# Mutating an antibody against SdhE

The starting design is an antibody Fv that sits on a largely helical surface of the FAD assembly factor SdhE from Alphaproteobacteria. Every structure and outcome here is computed by a prediction model, and none is measured in a lab.

Target: MTDDLTVMRKKLLFRAEHRGFKEADIVIGGFVRSRLEVLDREGLDALELLLSAPDQELYAWIMEREAVPAERDASLIADIRRFVAAGGAKQL

Starting design: VH: EVQLQQSGAELVKPGASVKLSCKASGYTFTSYEMHWVKQRPGQGLEWIGLIYPQSGGAYYNEKFKTRATLTVDKSSSTAYMQLSSLTSEDSAVYYCARPNLVRGGHGMDVWGTGTTVTVSS VL: QIVLTQSPALMAASPGEKVTITCSVSSSIYNFSLHWYQQKSETSPKPWIYGTSNLASGVPIRFSGSGSGTSYSLTISSLEAEDAATYYCQQDWGTQFTFGGGTKLEIK

Computed backbone of the complex, before any changes:
Amino acid sequence: MTDDLTVMRKKLLFRAEHRGFKEADIVIGGFVRSRLEVLDREGLDALELLLSAPDQELYAWIMEREAVPAERDASLIADIRRFVAAGGAKQL
Amino acid sequence: EVQLQQSGAELVKPGASVKLSCKASGYTFTSYEMHWVKQRPGQGLEWIGLIYPQSGGAYYNEKFKTRATLTVDKSSSTAYMQLSSLTSEDSAVYYCARPNLVRGGHGMDVWGTGTTVTVSS
Amino acid sequence: QIVLTQSPALMAASPGEKVTITCSVSSSIYNFSLHWYQQKSETSPKPWIYGTSNLASGVPIRFSGSGSGTSYSLTISSLEAEDAATYYCQQDWGTQFTFGGGTKLEIK
């Protein structure tokens, strides 16, 4: 009926857009919305793991206020940093 | 089939500007960022920057930040790169490239046909 | 900025030989962020290996990639004439994308 990727994408978008403060909602939600339709299952799994981080930590990594922990996918955080630097979230 | 068709060769004078185009087809243009890459004759590849077609926002290699401008036209699915204050060091082939986002990694999975720019001294 | 150093810059090998090309990275990166391209004369680069070890579509199984941290390699188990090309590594771990200087592989 509904495939797993469609359900997973909807779940991830909701989590990304409801982070608990406005700046994180805009940045993380904007990035996820921009990538959601083109990520395969492995990309969605990586995104899900990243979104499991506490809001304050994730936002601090994105804003380069704290180093990305070794166990985290810094490549995905670098993507978000570039998205923010380019003003991608402004159009949400 | 995903294709990136680039504009034809340019012969320009030092100090001038050039605007290169990259027309995308076969995919949703606004769903992928577009990268630009420089390759001087007999030399390697150098990343110039990227643009997000949905927003028009761009992010640049520090080296090109003051001379390169990336733009898009969403209605024609076309990305542009303008490079100003040209010198002989800018004589190169310029590629547009689309990332591979299928696995969440970003290797460039589609490359444009390339545009040769020659800056005559 | 993350610097990628490829070795050797130029090499030649005979058909059937095992070939290994290396990419040394100036600081540790995540292996999913290391990619390889093949470029033949007068053509655009082609995606070859992504995320260290995944072959792009149409790449022969004689190619493989491996590595972690600061050391990565592309290996051809048994060289064929069509493999003559320049190979580039590339990283997208940092906010700035960088490429290796390339390894030109010639057939003896």
């Amino acid at each position: 009926m509904t495939d797993d990727l469609t359900v997973m994408r909807k779940k991830l978008l909701f989590r990304a857009e409801h982070r608990g403060f406005k700046e994180a909602d805009i940045v993380i939600g904007g990035f996820v919305r921009s990538r959601l339709e083109v990520l395969d299952r492995e990309g969605l799994d990586a995104l899900e793991l990243l979104l499991s981080a506490p809001d304050q930590e994730l936002y601090a990594w994105i804003m380069e206020r704290e180093a990305v922990p070794a166990e985290r996918d810094a490549s995905l955080i670098a993507d978000i940093r570039r998205f923010v630097a380019a003003g991608g979230a402004k159009q949400l | 089939e995903v294709q990136l068709q680039q504009s034809g060769a340019e012969l320009v004078k030092p100090g001038a500007s050039v605007k290169l185009s990259c027309k995308a087809s076969g995919y949703t243009f606004t769903s992928y960022e577009m990268h630009w890459v420089k390759q001087r004759p007999g030399q390697g590849l150098e990343w110039i920057g990227l643009i997000y077609p949905q927003s028009g926002g761009a992010y640049y290699n520090e080296k090109f930040k003051t001379r390169a401008t990336l733009t898009v036209d969403k209605s024609s699915s076309t990305a542009y790169m303008q490079l100003s204050s040209l010198t002989s060091e800018d004589s190169a082939v310029y590629y547009c490239a689309r990332p591979n986002l299928v696995r969440g990694g970003h290797g460039m999975d589609v490359w444009g046909t390339g545009t040769t720019v020659t800056v005559s001294s | 900025q993350i610097v990628l150093t490829q070795s050797p810059a130029l090499m030649a090998a005979s058909p059937g030989e095992k070939v290994t090309i290396t990419c040394s990275v100036s600081s540790s990166i995540y292996n999913f962020s290391l990619h390889w391209y093949q470029q033949k004369s007068e053509t655009s680069p082609k995606p070859w290996i992504y995320g260290t070890s995944n072959l792009a579509s149409g790449v022969p199984i004689r190619f493989s990639g491996s590595g972690s941290g600061t050391s990565y390699s592309l290996t051809i188990s048994s060289l064929e004439a069509e493999d003559a090309a320049t190979y580039y590594c590339q990283q997208d771990w940092g906010t700035q994308f960088t490429f290796g200087g390339g390894t030109k592989l010639e057939i003896k």

Numbering is sequential along each chain. Heavy-chain Glu33 forms a salt bridge with target Arg35, while heavy-chain Tyr32 and Leu101 rest against target Val38. CDR-H3 reaches target Asp40, Glu42 and Asp79, and CDR-H2 and CDR-L3 meet around target Arg82.

## Heavy-chain serine 31 to alanine

Q: What's this mutation likely to do to binding?

A: Likely nothing. Either residue only grazes target Ser34 and Val38, so the hydroxyl seems dispensable. The starting design remains the parent sequence.

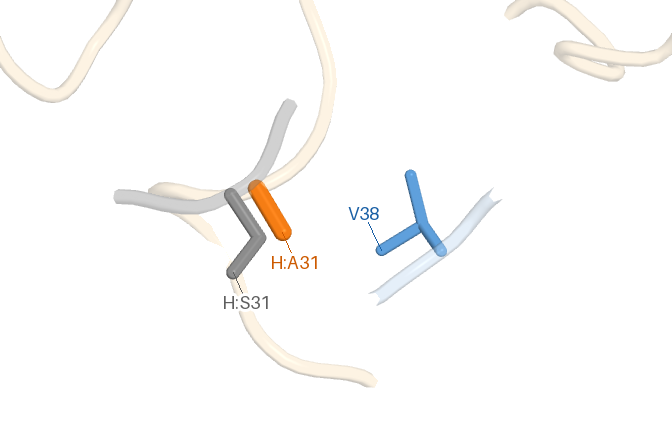
Heavy-chain serine 31 (old, gray) to alanine (new, orange), with target Val38 (blue). Each close-up shows one of several predicted models, with close polar atoms joined by dashes; some don't hold up in repeat predictions, and the text doesn't count them.

## Heavy-chain tyrosine 52 to glutamine, light-chain threonine 95 to tryptophan

Q: Could you tell me whether this variant loses or gains affinity?

A: It loses a great deal of predicted affinity. Heavy-chain Tyr52 and light-chain Thr95 both contact target Arg82 in the parent sequence. The variant cannot be placed reliably, and neither mutation can be blamed alone.

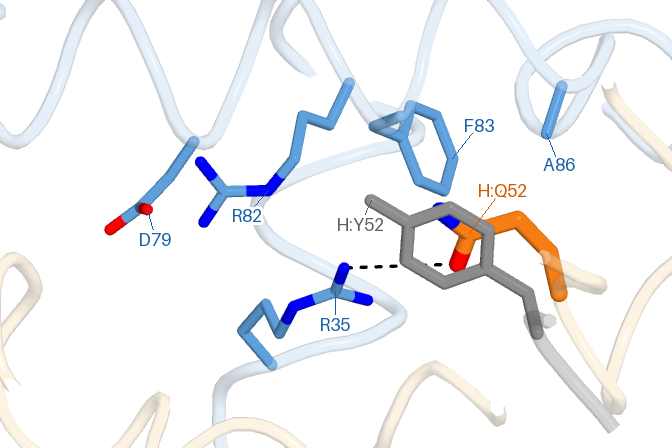
Heavy-chain tyrosine 52 to glutamine, with target Arg82, Phe83 and Ala86.

## Heavy-chain serine 31 to lysine and glycine 57 to arginine

Q: Does this pair compromise recognition of the target?

A: Yes, predicted recognition is severely compromised. The small originals skim target Val38 and Ala86, respectively. Long cationic replacements may not fit, but the variant's placement is too uncertain to tell.

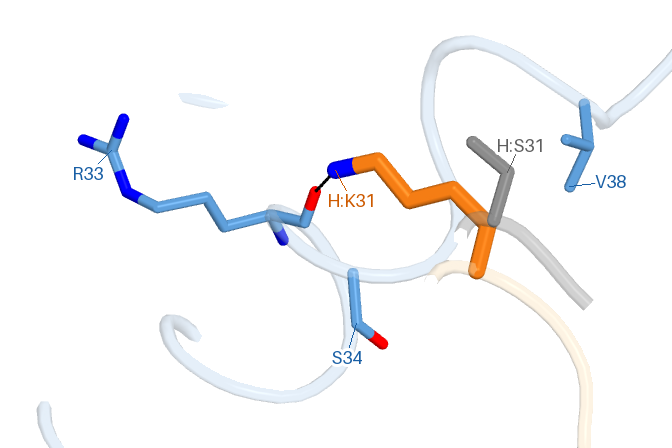
Heavy-chain serine 31 to lysine, with target Arg33, Ser34 and Val38.

## Heavy-chain valine 102 to serine

Q: What's this likely to do to binding?

A: Likely enhance it. Serine nestles against target Asp40, replacing valine's backbone hydrogen bond, although heavy-chain Arg103 loses its salt bridge to target Glu42. A small polar side chain plausibly suits this acidic patch. Ser102 joins the parent sequence.

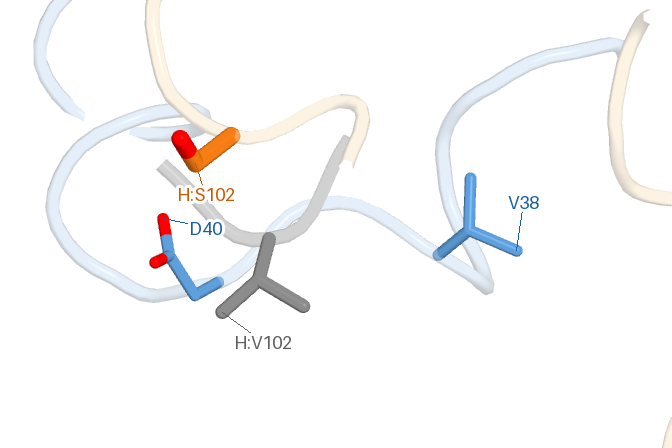
Heavy-chain valine 102 to serine, with target Val38 and Asp40.

## Heavy-chain serine 31 to asparagine and leucine 101 to isoleucine

Q: Does this variant lose or gain affinity relative to the parent sequence?

A: Neither, as modelled. Asparagine makes fuller contact with target Val38, and isoleucine preserves leucine's contacts with target Arg35 and Val38. Neither is kept.

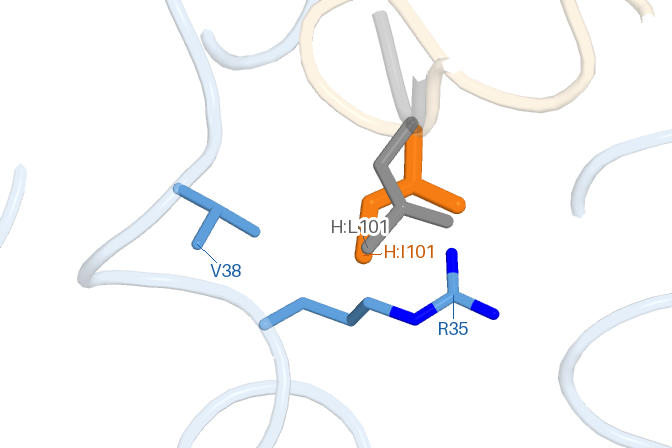
Heavy-chain leucine 101 to isoleucine, with target Arg35 and Val38.

## Heavy-chain tyrosine 52 to aspartate and leucine 101 to tryptophan

Q: Do these mutations compromise recognition?

A: Yes, predicted recognition suffers. Tryptophan adds contacts with target Phe31 and Asp79, but tyrosine's hold on target Phe83 disappears. Aspartate pairs with target Arg35, which heavy-chain Glu33 releases, so that bridge may merely replace another.

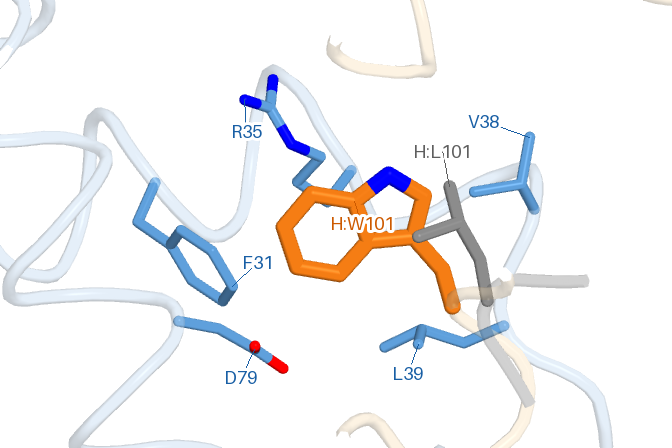
Heavy-chain leucine 101 to tryptophan, with target Phe31, Arg35, Val38 and Asp79.

## Light-chain glycine 94 to asparagine

Q: What's the likely effect on binding?

A: Likely none. Both residues hydrogen-bond to target Arg82 through the backbone, which probably makes the side chain unimportant. Glycine stays.

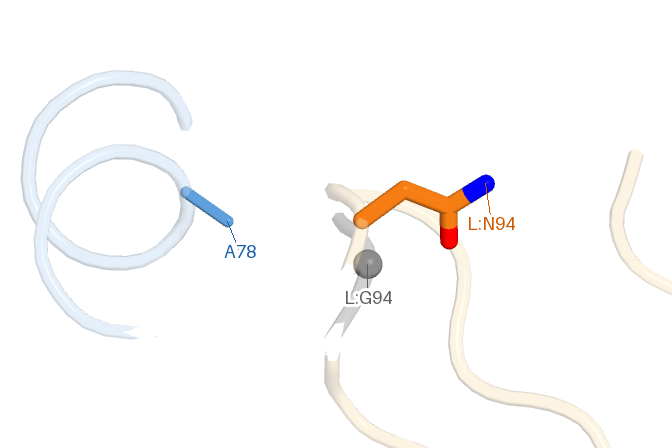
Light-chain glycine 94 to asparagine, with target Ala78.

## Light-chain phenylalanine 32 to leucine and serine 33 to tryptophan

Q: Could you say whether affinity falls or rises?

A: Predicted affinity falls. Leucine loses phenylalanine's contact with target Asp73. Tryptophan settles against target Asp73 and Ser75, but this shift of aromatic bulk apparently fits less well.

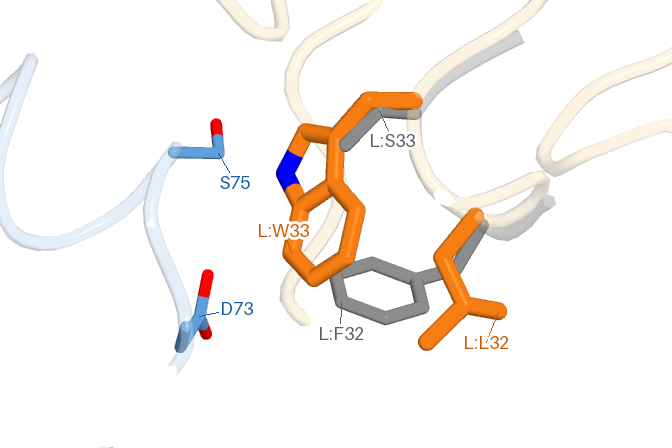
Light-chain phenylalanine 32 to leucine and serine 33 to tryptophan, with target Asp73 and Ser75.

## Heavy-chain leucine 50 to tyrosine

Q: Does this mutation compromise recognition?

A: No, predicted recognition improves. Leucine hardly reaches target Arg82, whereas tyrosine hydrogen-bonds to its backbone and lies against it and target Ala86. Heavy-chain Glu33 also gains a salt bridge to that arginine. The longer, hydroxyl-tipped side chain seems to outweigh contacts lost by heavy-chain Tyr52 and Tyr59. Tyr50 is carried forward.

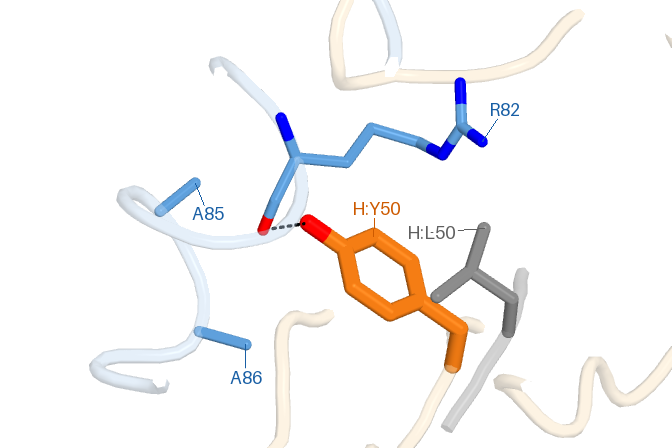
Heavy-chain leucine 50 to tyrosine, with target Arg82, Ala85 and Ala86.

## Heavy-chain tyrosine 59 to histidine, light-chain aspartate 92 to serine

Q: What's this pair likely to do to binding?

A: Likely enhance it. Histidine keeps tyrosine's contact with target Ala85, and serine, like aspartate, only brushes target Ala78 and Arg82. Heavy-chain Arg103 gains a hydrogen bond to target Ser75, but the mutated residues' own contacts don't explain the gain. Both mutations are kept.

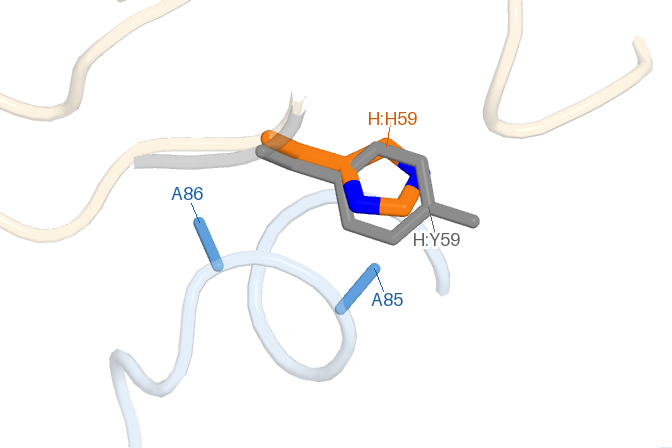
Heavy-chain tyrosine 59 to histidine, with target Ala85 and Ala86.

## Light-chain glutamine 96 to leucine

Q: Does this variant lose or gain affinity?

A: Neither gain nor loss is predicted. Neither residue makes lasting contact with the target, and glutamine stays.

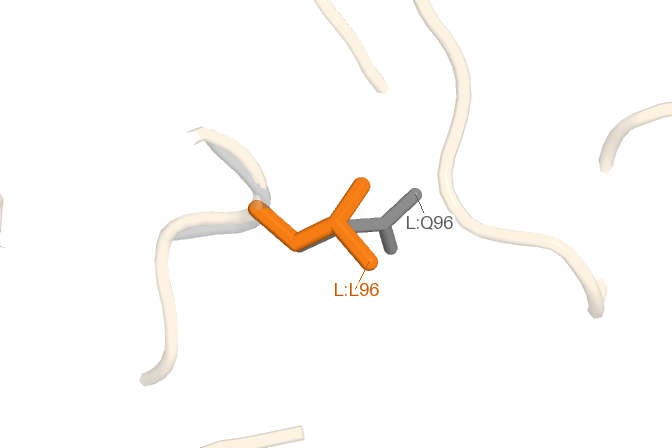
Light-chain glutamine 96 to leucine, with no target residue near enough to draw.

## Heavy-chain tyrosine 50 to leucine and serine 102 to valine

Q: Does this trial compromise recognition?

A: Yes, modelled recognition is compromised. Hydrogen bonds to the backbones of target Arg82 and Asp40 vanish, as does heavy-chain Glu33's bridge to that arginine. This agrees with the earlier single mutations.

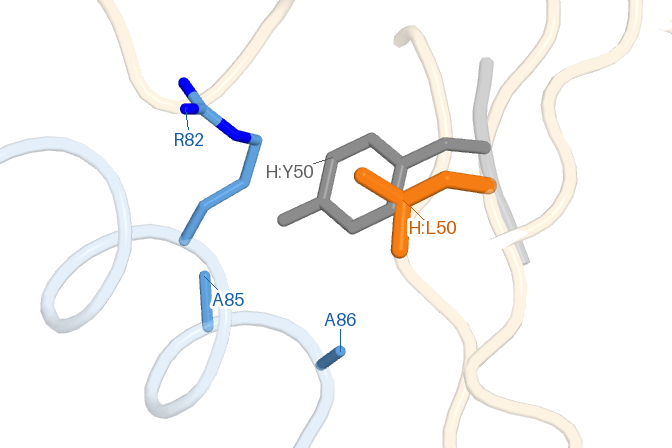
Heavy-chain tyrosine 50 to leucine, with target Arg82, Ala85 and Ala86.

## Heavy-chain histidine 59 to isoleucine and serine 102 to tyrosine

Q: What are these likely to do to binding?

A: Likely diminish it. Isoleucine still meets target Ala85, while tyrosine trades target Asp40 for Glu42. Heavy-chain Glu33 loses both salt bridges and lies near target Asp79, where like charges may repel.

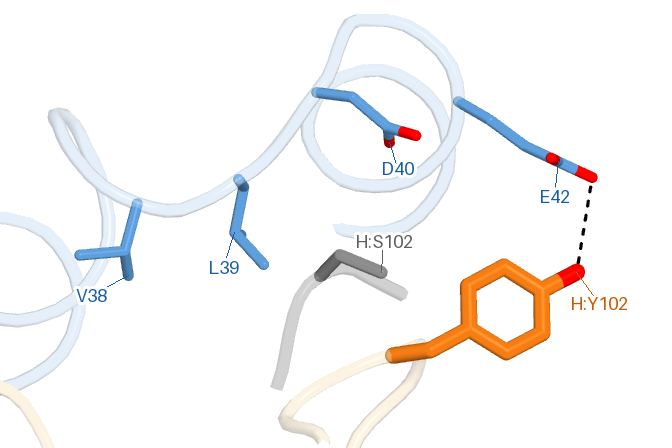
Heavy-chain serine 102 to tyrosine, with target Asp40 and Glu42.

## Heavy-chain tyrosine 32 to leucine

Q: Could you tell me which way affinity moves?

A: It drops, in the prediction. Leucine keeps target Val38 and adds Arg35, but heavy-chain Ser102 lets go of target Asp40. The ring may help seat the neighbouring loop.

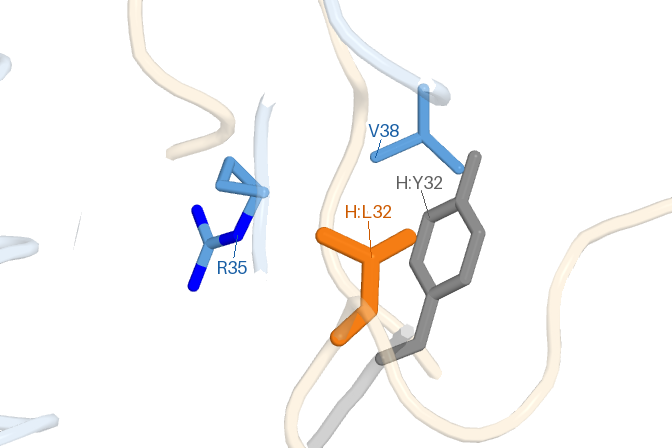
Heavy-chain tyrosine 32 to leucine, with target Arg35 and Val38.

## Heavy-chain glycine 105 to serine, light-chain phenylalanine 32 to tryptophan

Q: Does this pair compromise recognition?

A: Yes, predicted recognition weakens. Serine loses glycine's backbone hydrogen bond to target Asp79, and heavy-chain Glu33 loses target Arg82. Either light-chain aromatic only grazes target Ser75. Glycine's flexibility may matter, though this trial cannot isolate it.

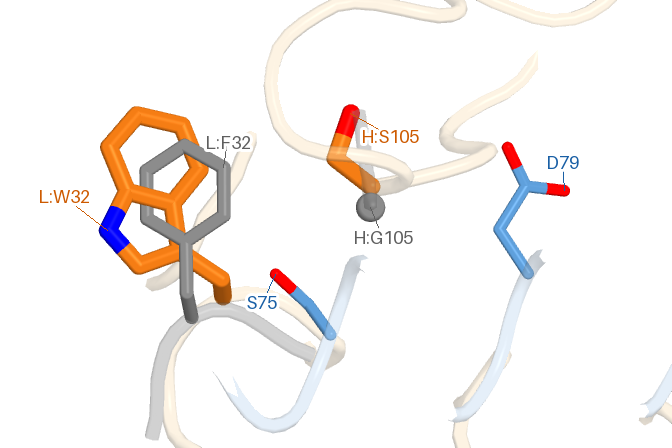
Heavy-chain glycine 105 to serine and light-chain phenylalanine 32 to tryptophan, with target Ser75 and Asp79.

## Heavy-chain histidine 59 to asparagine

Q: What's this likely to do to binding?

A: Likely nothing. Contact with target Ala85 thins, perhaps offset by new hydrogen bonds from heavy-chain Tyr52 and Ser55. Histidine stays.

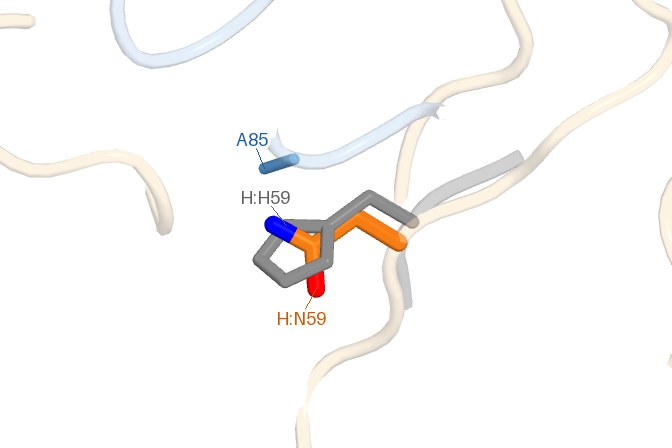
Heavy-chain histidine 59 to asparagine, with target Ala85.

## What SdhE wants from a binder

The best design carries heavy-chain Tyr50, His59 and Ser102 with light-chain Ser92, and is predicted to bind far better than the start.

Final design: VH: EVQLQQSGAELVKPGASVKLSCKASGYTFTSYEMHWVKQRPGQGLEWIGYIYPQSGGAHYNEKFKTRATLTVDKSSSTAYMQLSSLTSEDSAVYYCARPNLSRGGHGMDVWGTGTTVTVSS VL: QIVLTQSPALMAASPGEKVTITCSVSSSIYNFSLHWYQQKSETSPKPWIYGTSNLASGVPIRFSGSGSGTSYSLTISSLEAEDAATYYCQQSWGTQFTFGGGTKLEIK

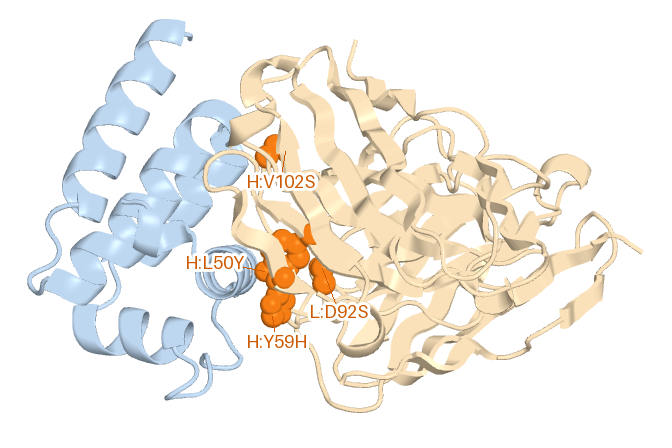
The final complex, with the target pale blue, the binder pale orange and mutated side chains as orange spheres.

The predictions favor surrounding target Arg82 with heavy-chain Tyr50 and light-chain Thr95 and Phe97, while acidic heavy-chain Glu33 bridges target Arg35 and Arg82. On the heavy chain, they prefer tyrosine at 32 against target Val38 and a small polar residue at 102 beside target Asp40. Paired mutations suggest, less firmly, keeping heavy-chain Tyr52 and Gly105 and light-chain Phe32.

Modest changes at heavy-chain 31, 59 and 101 and light-chain 94 and 96 appear tolerated. The predictions disfavor disturbing heavy-chain Glu33's salt bridges, and extra bulk deserves caution: every pair introducing tryptophan or long cationic side chains fares worse, even where it adds contacts.